# Editing a minibinder against SCO4036

The starting design was a 63-residue, three-helix minibinder against SCO4036, an uncharacterized protein from Streptomyces coelicolor.

Target sequence: MIRHLVLFKLNDGVGRDEPRVLAGVEAFRALGGQIEDLRFWECAWNISDRPIAYDFAINSAVDDADALKRYLEHPAHQAGVALWREFATWVIADYEF

Starting binder: GPELEEKRREIIRALLAIALRIIRRNIRNGESIDYEAAGRAIRVALRIAANPGEEEEEYYYYQ

In silico complex, binder last:
Amino acid sequence: MIRHLVLFKLNDGVGRDEPRVLAGVEAFRALGGQIEDLRFWECAWNISDRPIAYDFAINSAVDDADALKRYLEHPAHQAGVALWREFATWVIADYEF
Amino acid sequence: GPELEEKRREIIRALLAIALRIIRRNIRNGESIDYEAAGRAIRVALRIAANPGEEEEEYYYYQ
Repeated sequence: MIRHLVLFKLNDGVGRDEPRVLAGVEAFRALGGQIEDLRFWECAWNISDRPIAYDFAINSAVDDADALKRYLEHPAHQAGVALWREFATWVIADYEF
Repeated sequence: GPELEEKRREIIRALLAIALRIIRRNIRNGESIDYEAAGRAIRVALRIAANPGEEEEEYYYYQ
């Protein structure tokens, strides 16, 4: 299986309670029920107070590289990305398990 | 091309579905409609609809 991790950092001055952020969070919280290839789906706000901590995390799992590609290209995922790119940056890690 | 236009329409449709999901949750919970959050999803959908963007395909694959 492949684990796909995403860590989002809100742009400077962006608050978690902003309408654009709430819409972006809604989009990703809904993905777990929308994309058949997802074997695991979890997303949540960071609770750590440390300076190196990011703000919002996605933890997902798919069966293989073809499933990962279908997930990344899925219109529901792309809609969430279109919202998030307006107020955040992010890093990813993909690994087999 | 026709495939890119279909993907663009599907993304627009998905953004409108996000707006509806927000509104439905507000109604289900007896809350005031979050016009700003739902409106944000709608405004992004309209921006995509108005932009013939080849850039959008390249952008969307870098997740």

The binder lay across two helical stretches of the target. On helix 1, Ile11, Leu15, Ile18 and Ile22 covered a surface including target Ala23, Ala27, Ala79 and Leu83, while Arg21 and Arg25 paired with target Glu26. Helix 2 ran from target Pro19 to Glu86, and the binder's tail reached target Val81 and Trp90.

All structures and effects on binding here were computational predictions, not measurements. Each mutant was built on and compared with the best design so far, called the parent sequence.

## Mutant 1: V44Y and Q63I

Val44 on helix 2 rested on target Ala82 and Leu83, and the terminal Gln63 on target His77, Val81 and Trp90. Our calculations indicated that V44Y with Q63I strongly disfavored complex formation.

Tyr44 hydrogen-bonded to target Ala82, Arg85 and Glu86 but left Leu83, and Ile63 reached target Val6, Phe8 and Phe28. Binder Arg21 and Arg47 lost their salt bridges, so accommodating the new side chains may have disturbed the wider interface.

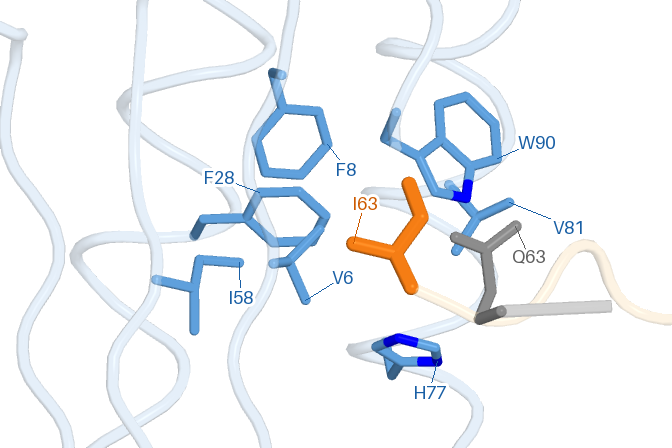
Q63I near target Phe8, Val81 and Trp90, with the old side chain gray, the new one orange and target residues blue. The close-ups each come from a single predicted structure, whose polar contacts are dashed; some don't hold up in repeat predictions, and the text doesn't count them.

## Mutant 2: I11F and Y61H

Ile11 lay against target Pro75, Gln78 and Ala79, while Tyr61 on helix 3 had no stable contact. The I11F/Y61H variant was predicted to be a far worse binder than the parent sequence.

Phe11 traded target Pro75 for Ala82, His61 stayed unengaged, and binder Val44 lost its packing. The bulky phenyl ring possibly crowded this shallow surface.

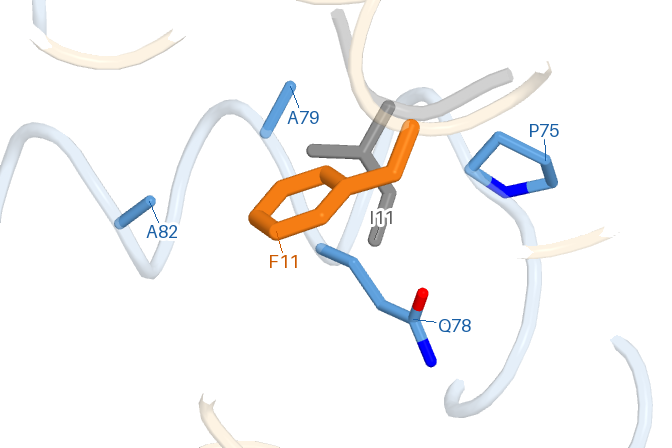
I11F beside target Pro75, Gln78, Ala79 and Ala82.

## Mutant 3: I18L and R25K

Ile18 touched target Ala27 and Leu83, and Arg25 paired with target Glu26. I18L with R25K came out as essentially no change from the parent sequence in predicted binding, and was not kept.

The pose shifted, with Leu18 meeting target Glu26 and Ala27. Lys25 preserved the salt bridge, suggesting that either positive side chain could serve.

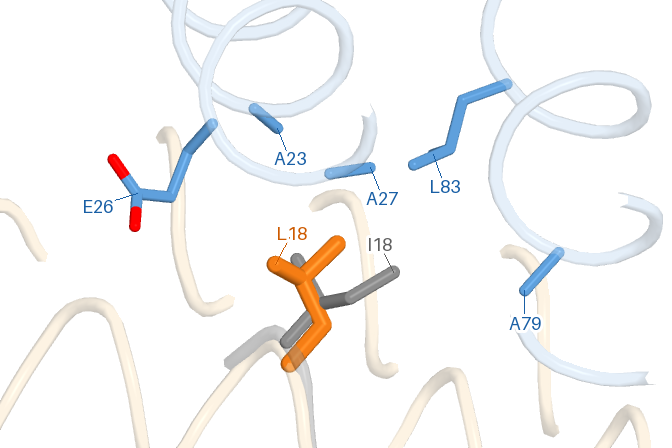
I18L among target Glu26, Ala27 and Leu83.

## Mutant 4: E10L and D34V

Glu10 on helix 1 leaned on target Pro75, and the loop residue Asp34 grazed target Leu22. The predicted affinity with E10L and D34V trailed that of the parent sequence.

Leu10 still met the proline, and Val34 had no lasting contact. Two polar groups had become hydrophobic, apparently for little return, although the contacts did not single out a cause.

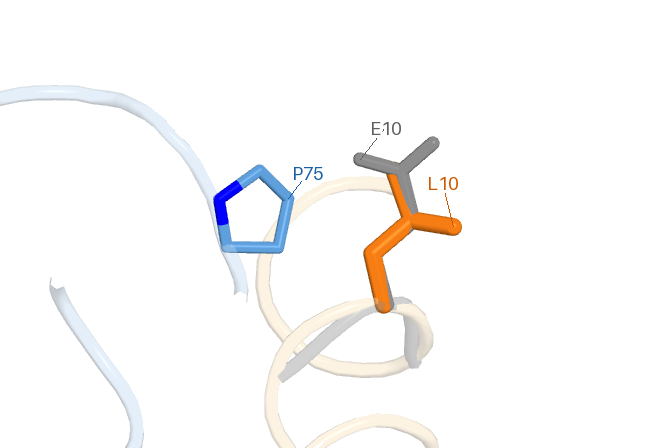
E10L against target Pro75.

## Mutant 5: E6R and K7R

Neither Glu6 nor Lys7, early in helix 1, consistently touched the target. Our calculations indicated that E6R with K7R slightly favored complex formation, and both were carried forward.

Arg6 remained free, while Arg7 brushed target Glu73 and Gln78. Longer reach and more positive charge near that glutamate may have helped.

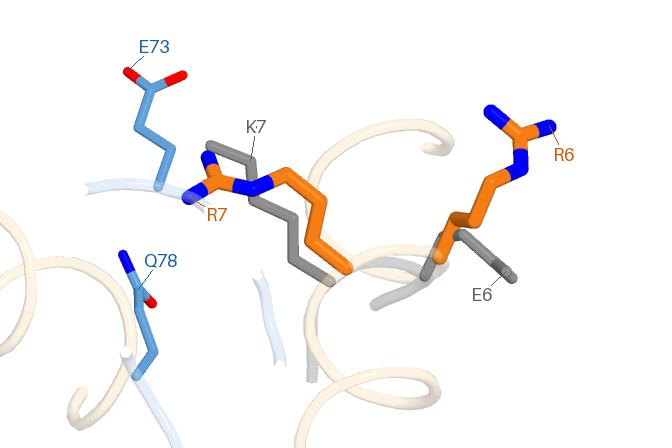
K7R and E6R, shown with target Glu73 and Gln78.

## Mutant 6: R47Y and Y59H

Arg47 on helix 2 formed a salt bridge with target Glu86, and Tyr59 on helix 3 lay on target Ala82 and Arg85. The R47Y/Y59H variant was modelled to bind about as well as the parent sequence, which stayed.

Tyr47 lost contact, whereas His59 hydrogen-bonded to target Arg85 and binder Arg7 paired with target Glu73. The gains and losses plausibly cancelled.

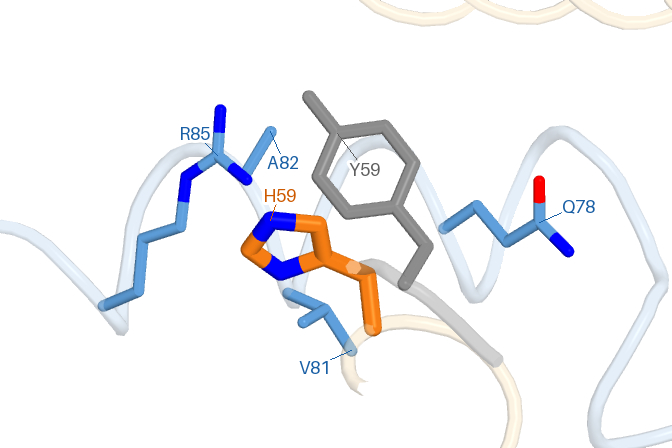
Y59H near target Ala82 and Arg85.

## Mutant 7: I11V and E58I

Ile11 contacted target Pro75 and Gln78, and Glu58 on helix 3 paired with target Arg85. I11V with E58I registered as a slight predicted improvement and became the parent sequence.

Val11 kept the contact with target Gln78, while Ile58 spread over target Gln78, Val81, Ala82 and Arg85. That nonpolar packing may have outweighed the lost salt bridge.

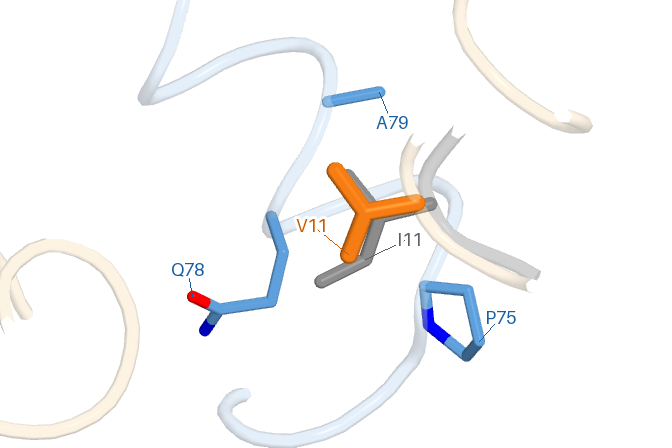
I11V beside target Pro75, Gln78 and Ala79.

## Mutant 8: E10Q and R40S

Glu10 rested on target Pro75. Arg40 on helix 2 paired with target Glu86 but also sat close to the positively charged target Arg20. The computed affinity with E10Q and R40S exceeded that of the parent sequence, and both were kept.

Gln10 stayed on the proline, and Ser40 hydrogen-bonded to the backbone of target Arg20. Exchanging repulsion for a hydrogen bond was a likely benefit, though neither edit was tested alone.

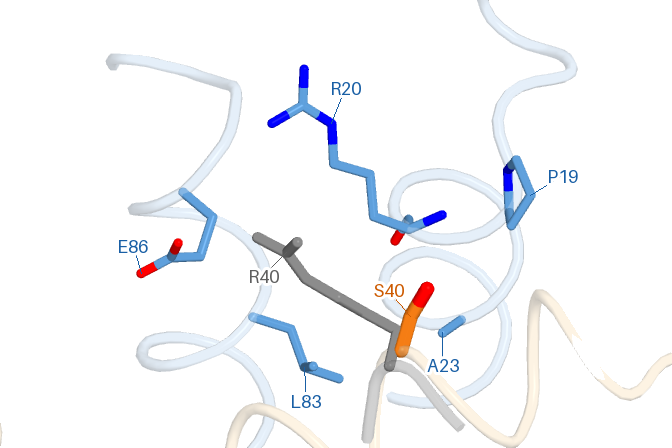
R40S near target Pro19, Arg20 and Glu86.

## Mutant 9: I18T and A50E

Ile18 sat against target Ala27 and Leu83, while Ala50 on helix 2 had no regular partner. Our calculations indicated that I18T with A50E was roughly neutral toward complex formation, so the parent sequence stayed.

Thr18 touched target Glu26 and Ala27, and Glu50 remained free. Position 18 apparently did not require a large hydrophobic side chain.

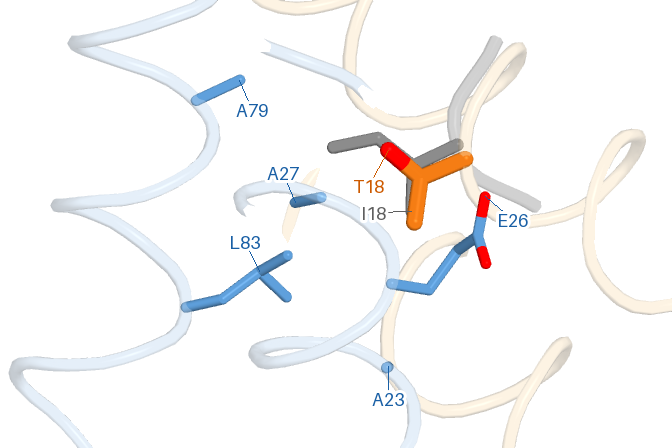
I18T among target Glu26, Ala27 and Leu83.

## Mutant 10: R7L

Arg7 now donated a hydrogen bond to the backbone of target Glu73. The R7L variant was predicted to be a worse binder than the parent sequence.

Leu7 settled against target Gln78, but its side chain could not replace that bond. Binder Ser40 also lost its hydrogen bond, and either loss could have contributed in this background.

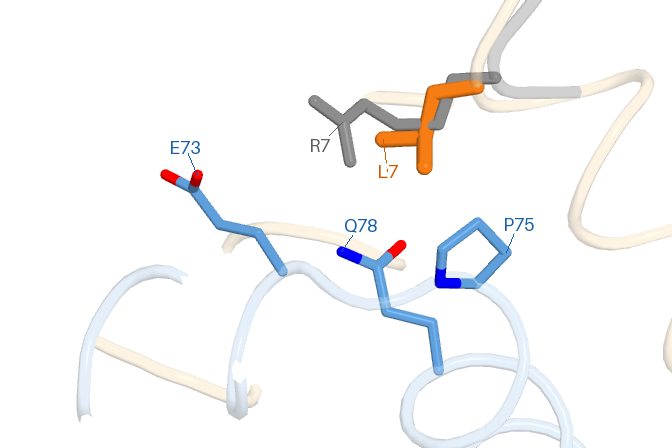
R7L near target Glu73, Pro75 and Gln78.

## Mutant 11: Y61L and Q63F

Tyr61 had no persistent contact, and Gln63 only skimmed target Leu72, His77 and Ile92. Y61L with Q63F amounted to no real change in predicted binding and was left behind.

Leu61 grazed target Arg85, and Phe63 lay on target Leu72 and Glu73. Extra packing at a presumably mobile chain end seemed to be worth little.

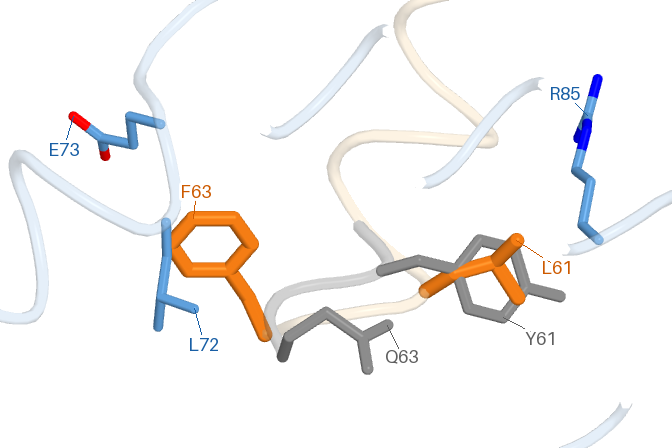
Q63F and Y61L near target Leu72, Glu73 and Arg85, with the old binder overlaid on the new pose.

## Mutant 12: R7L and V11T

Arg7 hydrogen-bonded to the backbone of target Glu73, and Val11 touched target Pro75 and Gln78. The expected affinity with R7L and V11T about equalled that of the parent sequence, which was retained.

Both new residues met target Gln78, and binder Ala14 reached target Pro75. Repacking may have offset the cost seen with R7L alone.

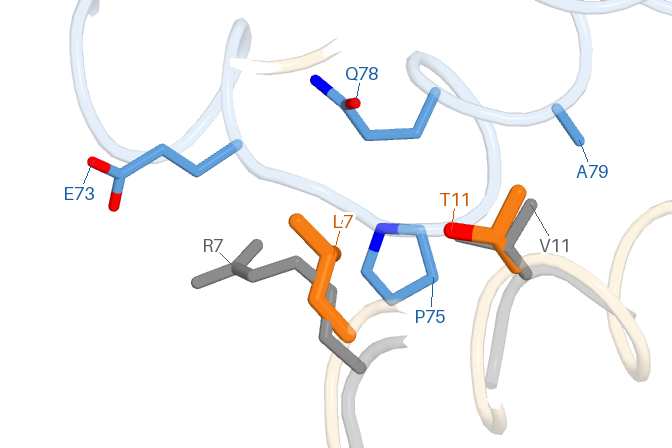
V11T and R7L beside target Glu73, Pro75 and Gln78.

## Mutant 13: V11T and N26S

Val11 again began on target Pro75 and Gln78, while Asn26, late in helix 1, had no stable contact. Our calculations indicated that V11T with N26S disfavored complex formation.

Thr11 kept only target Gln78, and Ser26 stayed unengaged. Binder Glu54 lost a salt bridge to target Arg85, but binder Arg7 gained one to target Glu73, so the contacts gave no clear explanation.

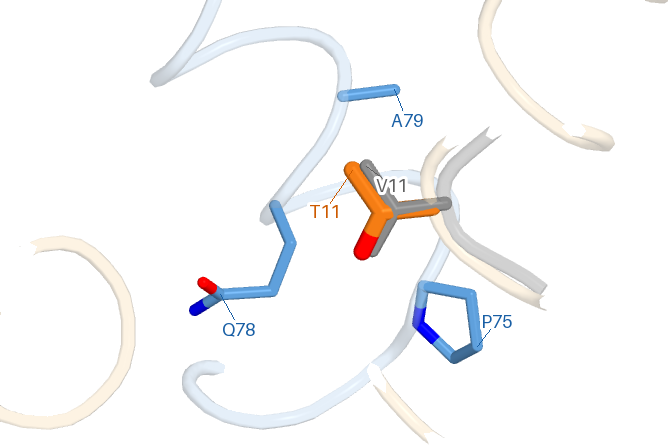
V11T beside target Pro75, Gln78 and Ala79.

## Mutant 14: E55F

Glu55 on helix 3 made no sustained contact with the target. The E55F variant was predicted to be a better binder than the parent sequence and replaced it.

Phe55 only brushed target Gln78, too little to explain the gain. Removing a charge from a run of glutamates might have steadied the helix.

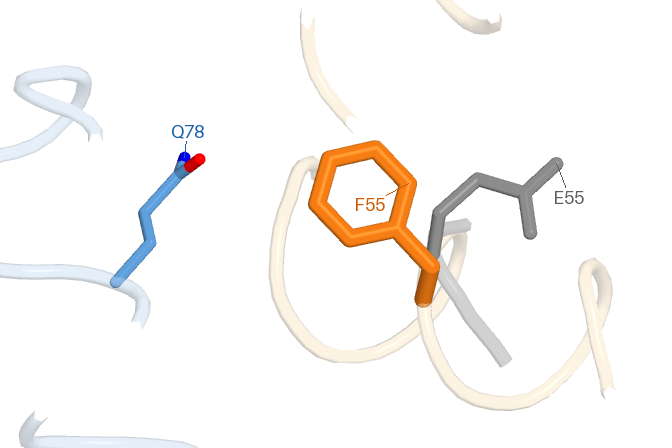
E55F near target Gln78.

## Mutant 15: I18T and I48L

Ile18 contacted target Ala27 and Leu83, and Ile48 on helix 2 lightly touched target Ala82. I18T with I48L came out as a slight predicted improvement on the parent sequence, and both were adopted.

Thr18 again met target Glu26 and Ala27, Leu48 stayed marginal, and binder Tyr62 gained contact with target Arg85. Since I18T had been neutral alongside A50E, the accompanying edit may have made the difference.

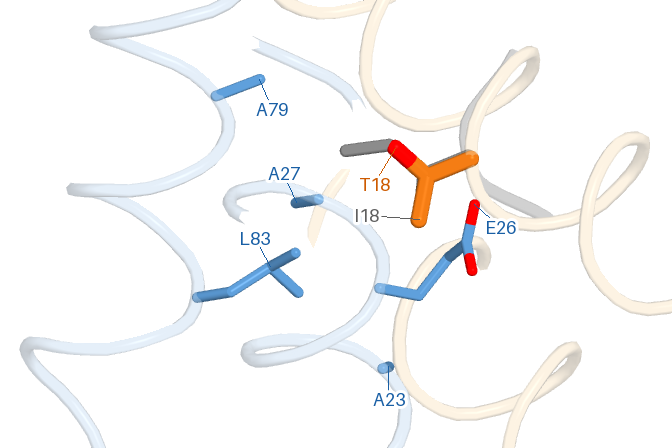
I18T with target Ala23, Glu26, Ala27 and Leu83.

## Mutant 16: R47K and Q63L

Arg47 paired with target Glu86, and Gln63 rested on target Leu72. The predicted affinity with R47K and Q63L fell far below that of the parent sequence.

The binder could not be placed reliably, leaving no new contacts to interpret. Both positions had tolerated other edits, so the cause remained unresolved.

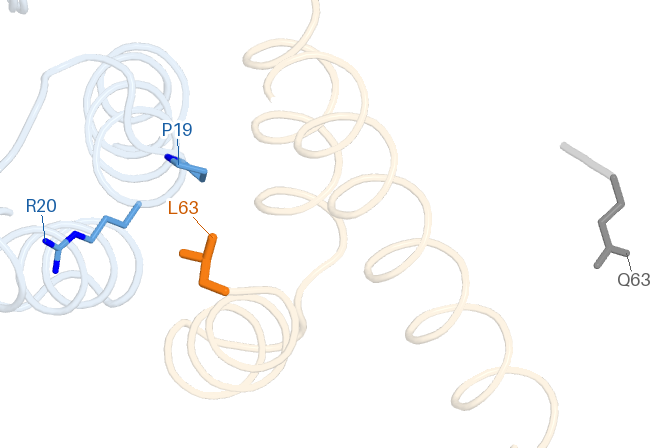
Q63L with target Pro19 and Arg20, the old binder overlaid on the new pose.

## Mutant 17: V11S and R21I

Val11 covered target Pro75, Gln78 and Ala79, while Arg21 paired with target Glu26 and touched target Ala30. Our calculations indicated that V11S with R21I was about neutral toward complex formation, and neither was kept.

Ser11 hydrogen-bonded to the backbone of target Pro75, and Ile21 leaned on target Glu26. Binder Arg25 still paired with that glutamate, perhaps making the Arg21 bridge dispensable.

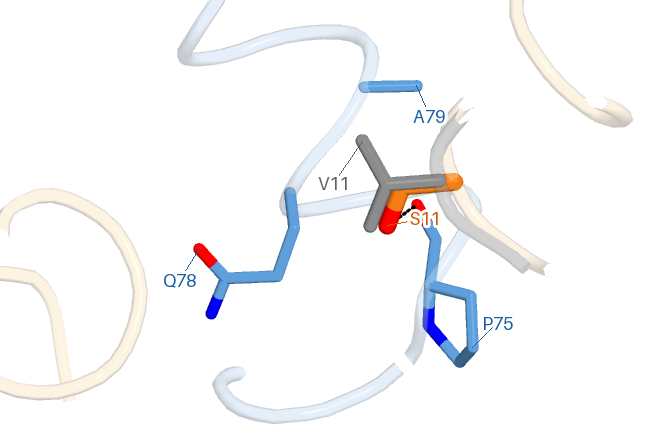
V11S beside target Pro75, Gln78 and Ala79.

## Mutant 18: R7L and V11T

In the updated parent sequence, Arg7 hydrogen-bonded to target Glu73 and touched target Pro75, and Val11 met target Pro75, Gln78 and Ala79. The R7L/V11T variant was predicted to be about as good a binder, and was not adopted.

Leu7 made only glancing contacts, and Thr11 retained target Gln78 and Ala79. Binder Tyr59 gained a hydrogen bond to target Glu73, possibly compensating for the arginine.

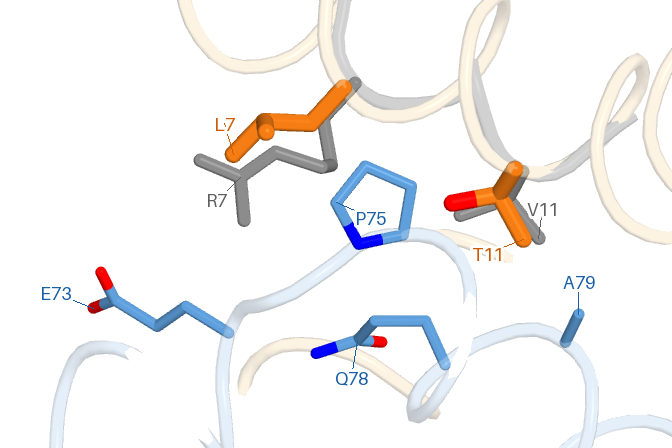
V11T and R7L with target Glu73, Pro75, Gln78 and Ala79.

## What this target wants from a binder

The best design was mutant 15, carrying E6R, K7R, E10Q, I11V, I18T, R40S, I48L, E55F and E58I. It was predicted to bind far better than the start, with a confidently modelled interface.

Final binder: GPELERRRRQVIRALLATALRIIRRNIRNGESIDYEAAGSAIRVALRLAANPGEFEEIYYYYQ

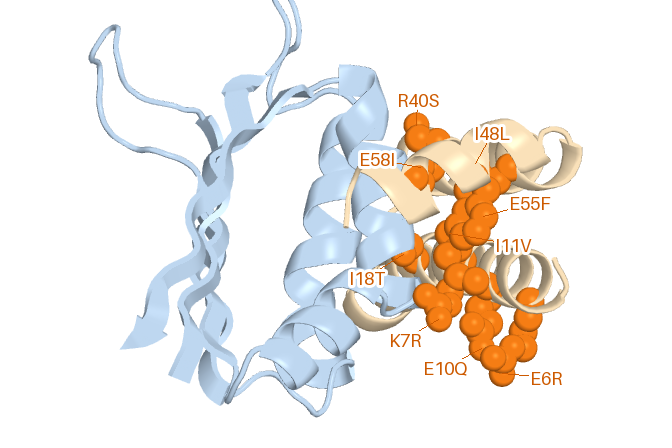
The final complex, with the target pale blue, the binder pale orange and side chains that differ from the start as orange spheres.

The predictions favored compact nonpolar side chains over the target's Pro75 to Leu83 stretch, supplied by binder Val11, Leu15, Val44 and Ile58. Binder Thr18 and Ile22 covered the neighboring target helix, with position 18 accepting isoleucine, leucine or threonine. Phenylalanine was preferred to glutamate at binder position 55, despite little contact.

Around that core, the favored designs matched the target's charges: binder Arg21 and Arg25 faced target Glu26, binder Arg47 faced target Glu86, and binder Glu54 and Glu57 faced target Arg85. Binder Arg7 and the small, neutral Ser40 added hydrogen bonds to the target backbone.

The predictions argued against aromatic bulk at binder positions 11 and 44, positive charge beside target Arg20, and isoleucine or leucine at binder position 63. Each of those cautions came from paired edits, so none was established for a single position alone.